# Editing an antibody Fv against an archaeal KEOPS subunit

The target was a KEOPS complex subunit from Candidatus Bathyarchaeota.

Target sequence: MQAKIHLNYLNEKTAEAIAQAVSPDNFKTPPGLHISTVRVNNRVITEIECDGKLSTFTATIDDLLFSASTAEKTVRTVKKF

Starting Fv, numbered sequentially along each chain: VH: QVQLQESGPGLVKPSETLSLTCTVSGFSVSNYKGHWVRQAPGKGLEWLGVITRLRRTHYNTPFTSRLTISVDTSKNQFSLKLSSVTAADTAVYYCARDEQLGDLHWGQGTLVTVSS VL: EIVLTQSPDFQSVTPKEKVTITCRASQSGDGFTHWYQQKPDQSPKLLIKHVTQLESGIPSRFSGSGSGTDFTLTINSLEAEDAATYYCQQYEDYRATFGQGTKLEIK

Predicted starting complex, target first:
């Protein structure tokens, strides 16, 4: 199973903060699950590869989106765009 | 120390199979994508293909019928086989580690000459 | 099929000048663009990753920029050791594509 997730932001500083917050180093990944997250300009792009169950794959996507949402709220509180 | 080292025969006869091995140290082949790239004498870089961390392969379109990339995790190696070679396949062959979404760290390269 | 076209193919430059090399993609994609330096009889060396990020150990006179279909490598104060061939490369959906290369020589 494979997914590519694009998160688009208004500026590079926000995108960088989100990319750092959702970095694979912030998630423990089981065997057969591989995640790469990179910022390109105003975008945060995640590539996911999963050899396991569909439930593991969908939970990984949900955890990524939840972490991104939490980081977005934190960035708004601290930086005030 | 992270290293990639290509090895294999430097001379291959036309119509035979070119076979190369990339031996890596300092990391596990199962944790990174591995690419093969070649460079004909005096020419540019030509991407051949990739093997993913889940052992799936993607090949450059002209090579789909002749190219096989594989991995041996017990030896910490990944390999290339190119069948039915001609003089046009004479090149320096590089293996490379894909760090994160295409940023490559290269081996030393090995020259393969296809000659009668 | 994405084609990367670099400009110029060749440039002879004086030390301490600013050099700009461009890379144009035939269509817009994810934009994962990387730059490599290759000296004669050597492997390519990563300079810039993900458009703008300087690789560890690379001098700060190198910088990258771009978006969409247009990407640029800049050398702000050229040194004699920078004579080499430079390649742009894009990654999209497991596939890599290289530009044709730009050869820089020192006058």
């Amino acid at each position: 199973m494979q997914a590519k997730i694009h998160l688009n932001y208004l500026n590079e500083k926000t995108a960088e903060a989100i990319a750092q917050a959702v970095s694979p180093d912030n998630f423990k990944t089981p065997p057969g699950l591989h995640i790469s997250t990179v910022r390109v300009n105003n975008r945060v792009i995640t590539e996911i590869e999963c050899d396991g169950k569909l439930s593991t794959f969908t939970a990984t996507i949900d955890d990524l989106l939840f972490s991104a949402s939490t980081a977005e709220k934190t960035v708004r509180t601290v930086k005030k765009f | 120390q992270v290293q990639l080292q290509e090895s294999g025969p430097g001379l291959v006869k036309p119509s035979e199979t070119l076979s190369l091995t990339c031996t890596v140290s300092g990391f596990s082949v199962s944790n990174y994508k591995g690419h093969w790239v070649r460079q004909a004498p005096g020419k540019g870089l030509e991407w051949l293909g990739v093997i993913t961390r889940l052992r799936r392969t993607h090949y450059n379109t002209p090579f789909t019928s002749r190219l096989t990339i594989s991995v041996d995790t017990s030896k910490n190696q990944f390999s290339l086989k190119l069948s039915s070679v001609t003089a046009a396949d004479t090149a320096v062959y590089y293996c490379a580690r894909d760090e994160q979404l295409g940023d490559l760290h290269w081996g030393q390269g090995t020259l393969v000459t296809v000659s009668s | 099929e994405i084609v990367l076209t670099q400009s110029p193919d060749f440039q002879s430059v004086t030390p301490k000048e600013k050099v700009t090399i461009t890379c144009r993609a035939s269509q817009s994609g994810d934009g994962f663009t990387h730059w490599y330096q290759q000296k004669p009889d050597q492997s390519p060396k990563l300079l810039i990753k993900h458009v703008t990020q300087l690789e560890s150990g690379i001098p700060s006179r190198f910088s990258g920029s771009g978006s969409g279909t247009d990407f640029t490598l800049t050398i702000n104060s050229l040194e004699a050791e920078d004579a080499a061939t430079y390649y742009c490369q894009q990654y999209e959906d497991y596939r890599a594509t290289f530009g044709q290369g730009t050869k820089l020589e020192i006058k």

All structures and binding outcomes here were predicted by computation, not measured.

## 1. Heavy T52R and light V51L

Heavy T52R enlarged a CDR-H2 threonine that grazed target E49, while light V51L lengthened a CDR-L2 valine in faint contact with target V40 and N41. The variant was predicted to bind more weakly than the starting design, which remained the parent. It could not be placed reliably on the target. Either larger side chain may have caused crowding, but their effects could not be separated.

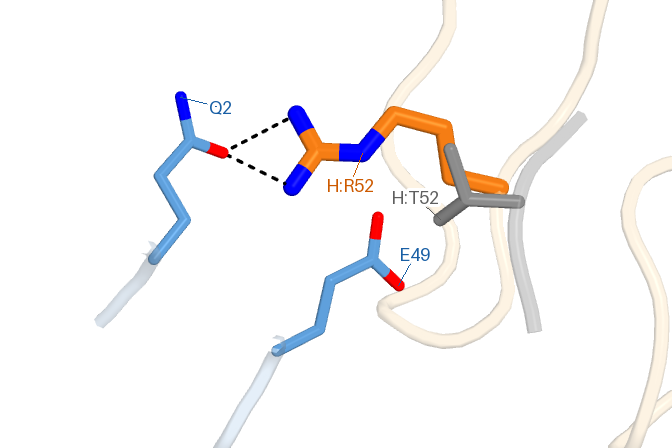
Heavy T52R, with the old side chain in gray, the new one in orange, and target Q2 and E49 in blue. These views use one predicted model apiece and draw its polar contacts as dashes; the discussion ignores those that don't recur across predictions.

## 2. Light D93S

Light D93S replaced a CDR-L3 aspartate that formed a salt bridge with target K4. The predicted effect was negative, and the edit was dropped. No dependable structure emerged, but serine has no charge to pair with lysine, so losing the salt bridge was the likely cost.

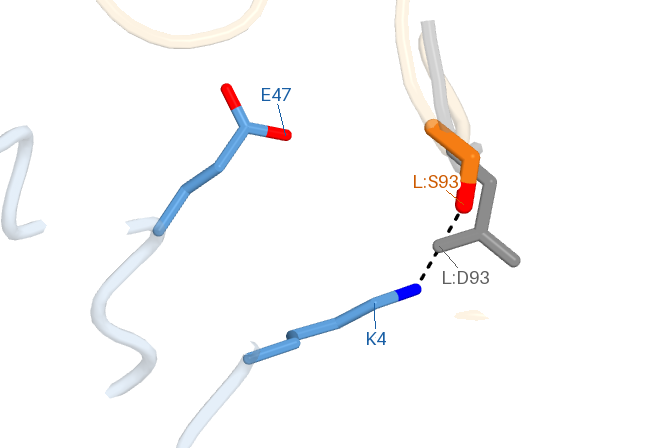
Light D93S beside target K4 and E47.

## 3. Heavy L101M and light Y94N

Heavy L101M changed a CDR-H3 leucine resting on the target's strands at S36, V38 and E47. Light Y94N removed a CDR-L3 ring that lay against target Q2, E47 and E49. The modelled interface improved, and this variant became the parent.

Heavy M101 kept the leucine's contacts and also reached target T46. Light N94 only skimmed the tyrosine's former partners, and heavy K33 gained a salt bridge with target E49. Flexible, unbranched methionine may have followed the strand surface better, or removing the ring may have opened access to target E49. Neither edit was tested alone.

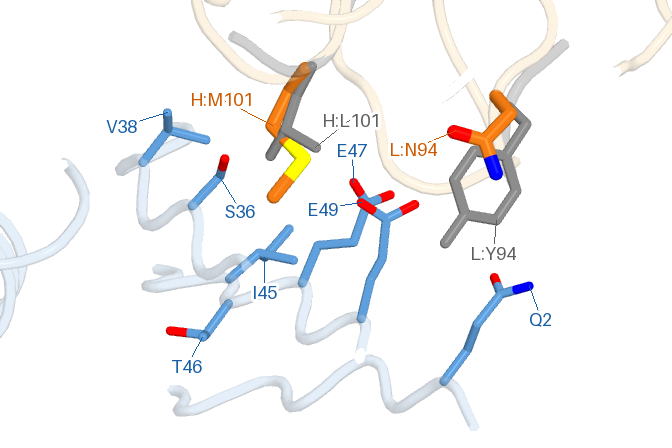
Heavy L101M and light Y94N with target Q2, S36, V38, I45, T46, E47 and E49.

## 4. Heavy Y32W and light N94T

Heavy Y32W enlarged a CDR-H1 residue with no consistent target contact, and light N94T altered the asparagine lying loosely beside target Q2, E47 and E49. The calculation strongly disfavored the pair, and the parent stood. The binding arrangement was uncertain, and the sparse contacts of the old residues did not explain so large a drop.

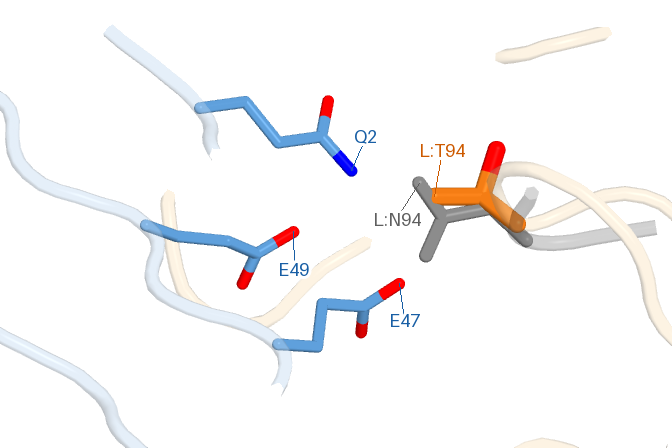
Light N94T near target Q2, E47 and E49.

## 5. Light H50I

Light H50I exchanged a CDR-L2 histidine that leaned against target V38. This variant was predicted to bind far more weakly and was set aside, with no trustworthy model of its complex. Isoleucine might seem a natural partner for valine, but its branched shape may have fitted poorly in a space that held a flat, polar ring.

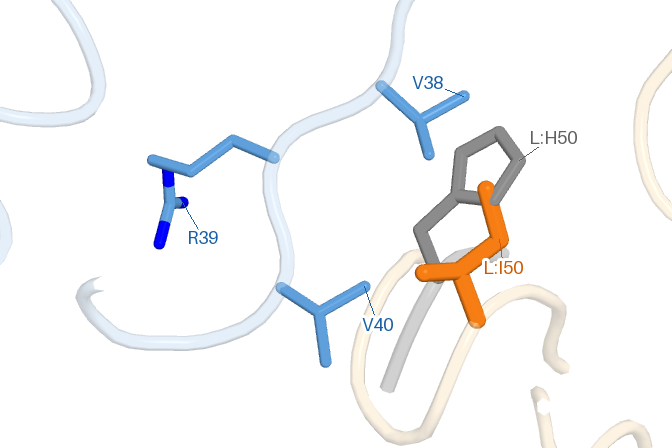
Light H50I with target V38, R39 and V40.

## 6. Heavy R53P

Heavy R53P put proline in CDR-H2, where arginine had touched target H34, hydrogen-bonded to target S36 and formed a salt bridge with target E49. The variant was superior by the score and became the parent.

Proline kept only the contact with target H34, but its neighbors adjusted. Heavy T52 now pressed against target E49 and hydrogen-bonded to it, and the backbone of heavy N31 bonded to target H34. Heavy K33 lost its bridge to target E49, and heavy L54 lost contact with target H34. Proline restricts backbone motion, so it may have held the loop in a shape worth more than the arginine's polar bonds.

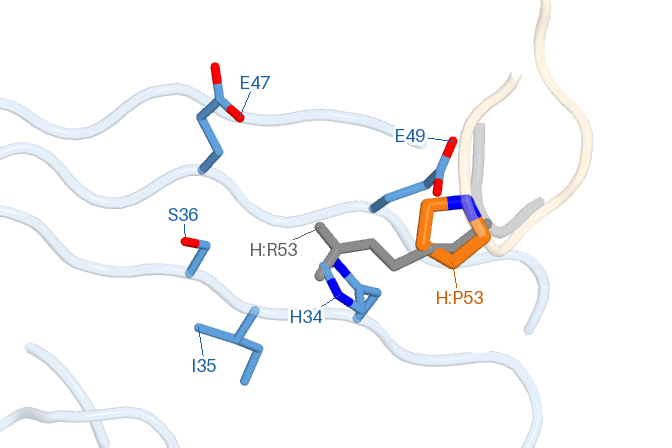
Heavy R53P with target H34, I35, S36, E47 and E49.

## 7. Heavy Q100Y and light H50V

Heavy Q100Y replaced a CDR-H3 glutamine that hydrogen-bonded to target S36 and the backbone of target T37 while touching target V38. Light H50V replaced the histidine beside that same valine. The predicted effect was strongly negative, and neither edit was kept.

The calculation did not settle on a complex. Another branched residue at light 50 could have repeated the trouble with isoleucine, or the tyrosine could have been too bulky. This variant alone could not assign the blame.

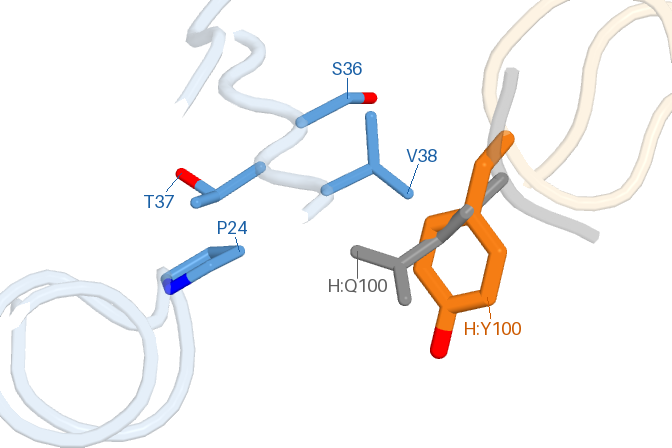
Heavy Q100Y with target P24, S36, T37 and V38.

## 8. Heavy N31T

Heavy N31T changed the CDR-H1 residue whose backbone hydrogen-bonded to target H34. Predicted binding was essentially unchanged, so the parent stayed. Threonine preserved the bond, as expected for a main-chain contact. Heavy L54 lost a backbone hydrogen bond to target E49 at no evident cost.

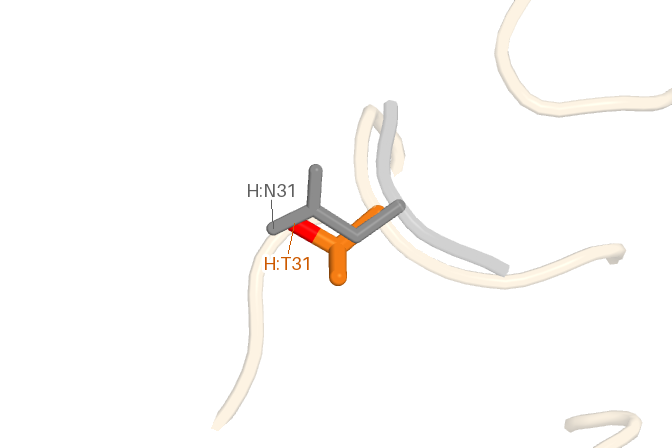
Heavy N31T, with no target residue close enough to be drawn.

## 9. Heavy N31S

Heavy N31S put a smaller polar residue at the same backbone contact with target H34. The predicted effect was neutral, and asparagine was retained. Serine only brushed target H34, suggesting that the hydrogen bond itself contributed little.

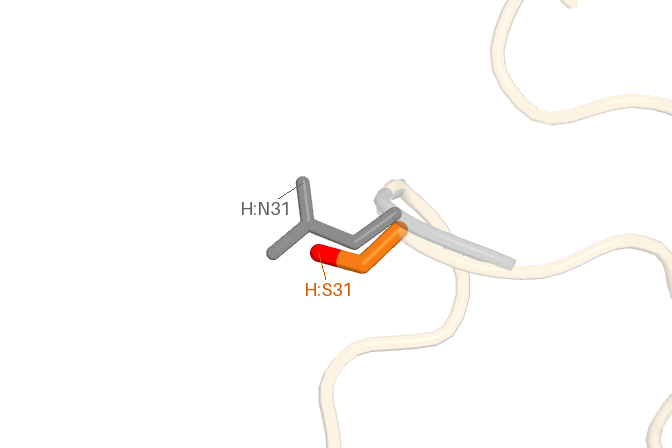
Heavy N31S, with no target residue within drawing range.

## 10. Heavy Q100S

Heavy Q100S shortened the glutamine that reached target S36, T37 and V38. The variant was about level with the parent by the score and did not replace it.

Serine kept only the hydrogen bond to target S36. Meanwhile, heavy M101 reached target I45, and light Q53 hydrogen-bonded to the backbone of target R39. A small polar residue appeared sufficient here, perhaps because these gains offset its shorter reach.

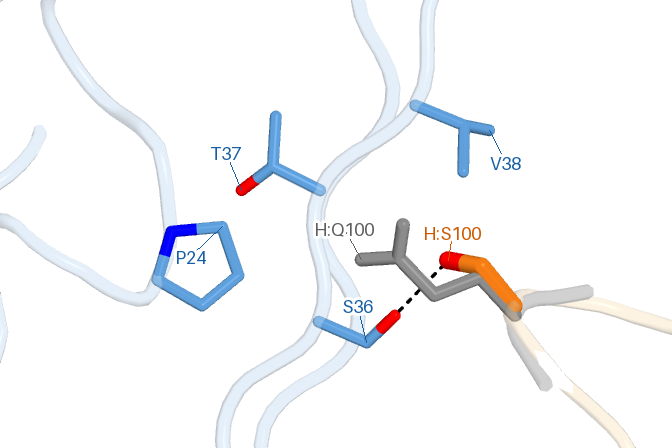
Heavy Q100S beside target P24, S36, T37 and V38.

## 11. Heavy T52H

Heavy T52H substituted a ring for the threonine that now sat against target E49 and hydrogen-bonded to it. The modelled interface deteriorated, and the parent was kept.

Histidine maintained both interactions and added contact with target H34, while light Q53 bonded to the backbone of target R39. However, heavy L54 lost its backbone bond to target E49, and heavy R56 lost both its close fit against that glutamate and its hydrogen bond to the backbone of target C50. The larger residue probably made its own contacts at the expense of the rest of CDR-H2.

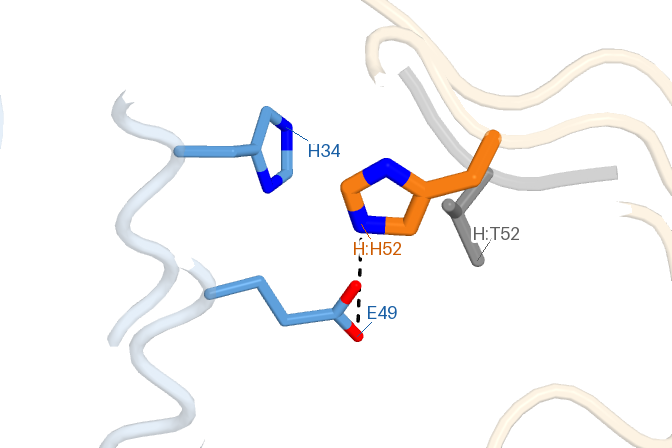
Heavy T52H with target H34 and E49.

## 12. Heavy Q100Y

Heavy Q100Y, this time alone, replaced the glutamine lying along target S36, T37 and V38. The variant was predicted to bind far more weakly and was discarded. It yielded no reliable structure, but it showed that tyrosine was enough to cause a large loss without light H50V. Since serine had been tolerated, excess bulk was a likelier cause than the missing glutamine.

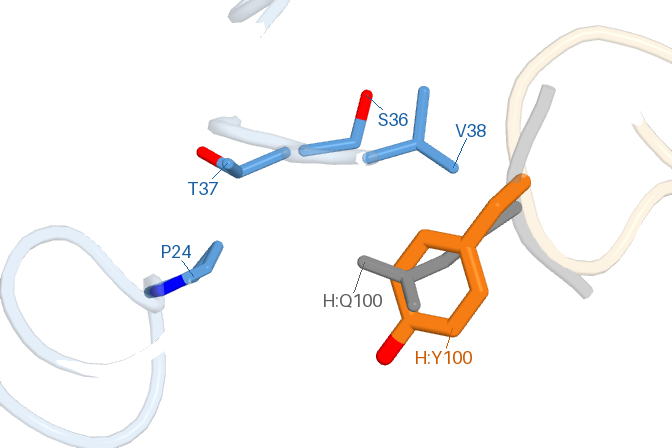
Heavy Q100Y alongside target P24, S36, T37 and V38.

## 13. Light F32I

Light F32I trimmed a CDR-L1 phenylalanine that covered the target's hydrophobic patch of V38, V40 and I45. The calculation strongly favored this variant, which became the parent.

Isoleucine stayed against target V40 and I45 but gave up V38, and heavy M101 extended its contacts to target T37 and I45. Light D30 traded its hydrogen bond with target H6 for a packing contact and lost its backbone bond to target R43. Removing the ring plausibly let the methionine settle further into the patch, so that the two chains covered it more snugly together.

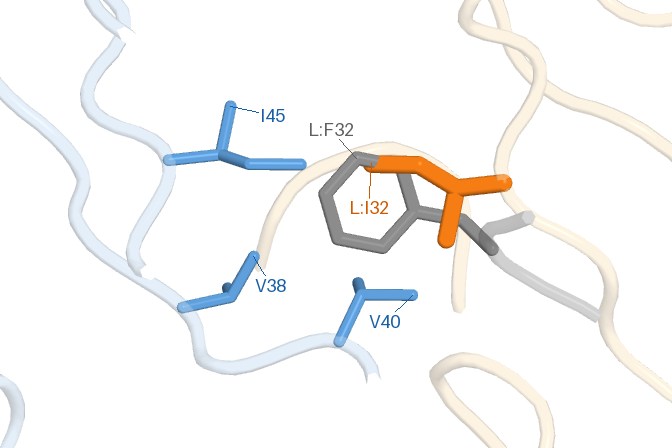
Light F32I with target V38, V40 and I45.

## 14. Heavy M101R

Heavy M101R introduced a positive charge where methionine spanned two target strands, from S36 to V38 and from I45 to E47. The variant was far inferior by the score, and methionine stayed. Its placement on the target was unresolved. Although target E47 offered a possible salt bridge, burying a charged group beside target V38 and I45 probably cost much more than that could repay.

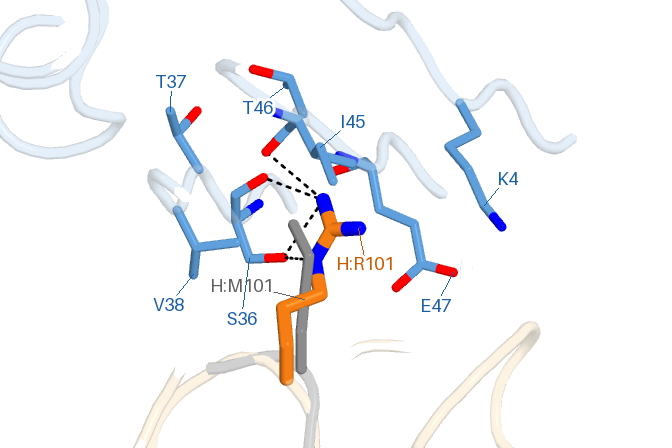
Heavy M101R with target K4, S36, T37, V38, I45, T46 and E47.

## 15. Heavy N31Y

Heavy N31Y placed an aromatic ring on the residue whose backbone bonded to target H34. The calculation showed no real preference, leaving the parent in place. As with threonine, that bond survived while the one from heavy L54 to target E49 disappeared. Tolerance of such different sizes suggested that this side chain pointed away from the interface.

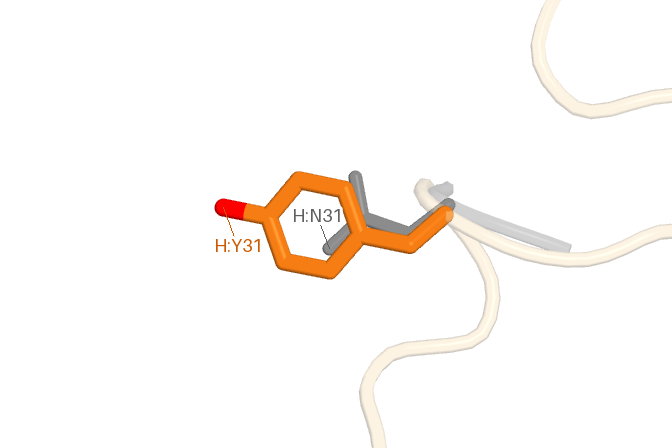
Heavy N31Y, with no target residue near enough to appear.

## 16. Heavy T52S and heavy L54D

Heavy T52S removed a methyl group from the threonine bonded to target E49. Heavy L54D put an acid in place of the CDR-H2 leucine that nestled against target G32, E49, C50 and D51 and bonded to E49 through its backbone. The predicted effect was negative, and both edits were dropped.

Heavy S52 scarcely reached target E49, and heavy D54 touched only target D51. Heavy R56 lost its packing and salt bridge with target E49, and heavy N31 lost its bond to target H34. New polar links from heavy K33 and light N94 to target E49 did not make up the difference. Repulsion between the aspartate and the target's acids was a plausible cause, though the serine may have contributed.

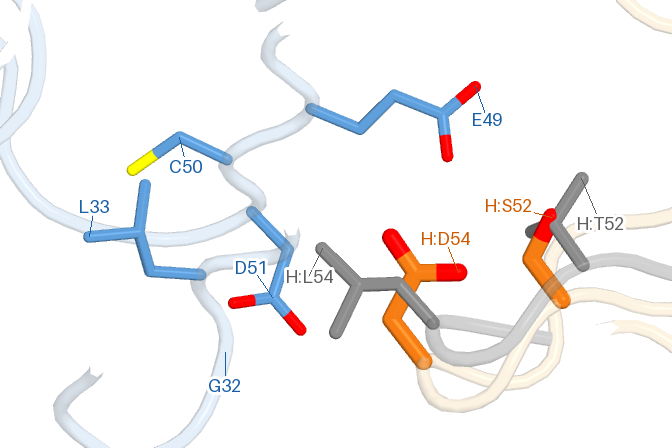
Heavy T52S and heavy L54D with target G32, L33, E49, C50 and D51.

## The best design and what the predictions favored

Variant 13 was the best overall and was predicted to bind far more tightly than the start, with a confidently modelled interface. It carried heavy R53P, heavy L101M, light F32I and light Y94N.

Final sequence: VH: QVQLQESGPGLVKPSETLSLTCTVSGFSVSNYKGHWVRQAPGKGLEWLGVITPLRRTHYNTPFTSRLTISVDTSKNQFSLKLSSVTAADTAVYYCARDEQMGDLHWGQGTLVTVSS VL: EIVLTQSPDFQSVTPKEKVTITCRASQSGDGITHWYQQKPDQSPKLLIKHVTQLESGIPSRFSGSGSGTDFTLTINSLEAEDAATYYCQQYEDNRATFGQGTKLEIK

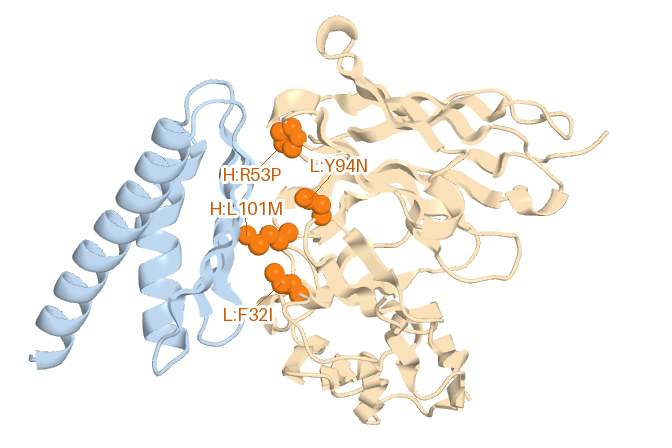
The final complex, with the target in pale blue, the binder in pale orange, and side chains that differ from the start as orange spheres.

Above all, the predictions favored a close nonpolar fit over the target's strands around V38, V40 and I45. A flexible methionine at heavy 101 and a compact isoleucine at light 32 supplied it, alongside the histidine ring at light 50. Heavy 100 suited a polar residue able to hydrogen-bond to target S36, either glutamine or serine.

Around that patch, the favored design matched the target's charged residues. Light D30 and D93 paired with target K4, heavy K33 and light Y91 engaged target E47, and heavy R56 bridged to target E49 and D51, although only light D93 among these was tested directly. CDR-H2 fared best with a small threonine at heavy 52, a rigid proline at 53 and a nonpolar leucine at 54, whereas heavy 31 tolerated every replacement tried.

The predictions argued against arginine at heavy 101, bulky residues at heavy 52 or 100, a branched aliphatic residue at light 50, and loss of the acid at light 93. With less certainty, they also disfavored an acid at heavy 54, where the target already presented negative charges of its own.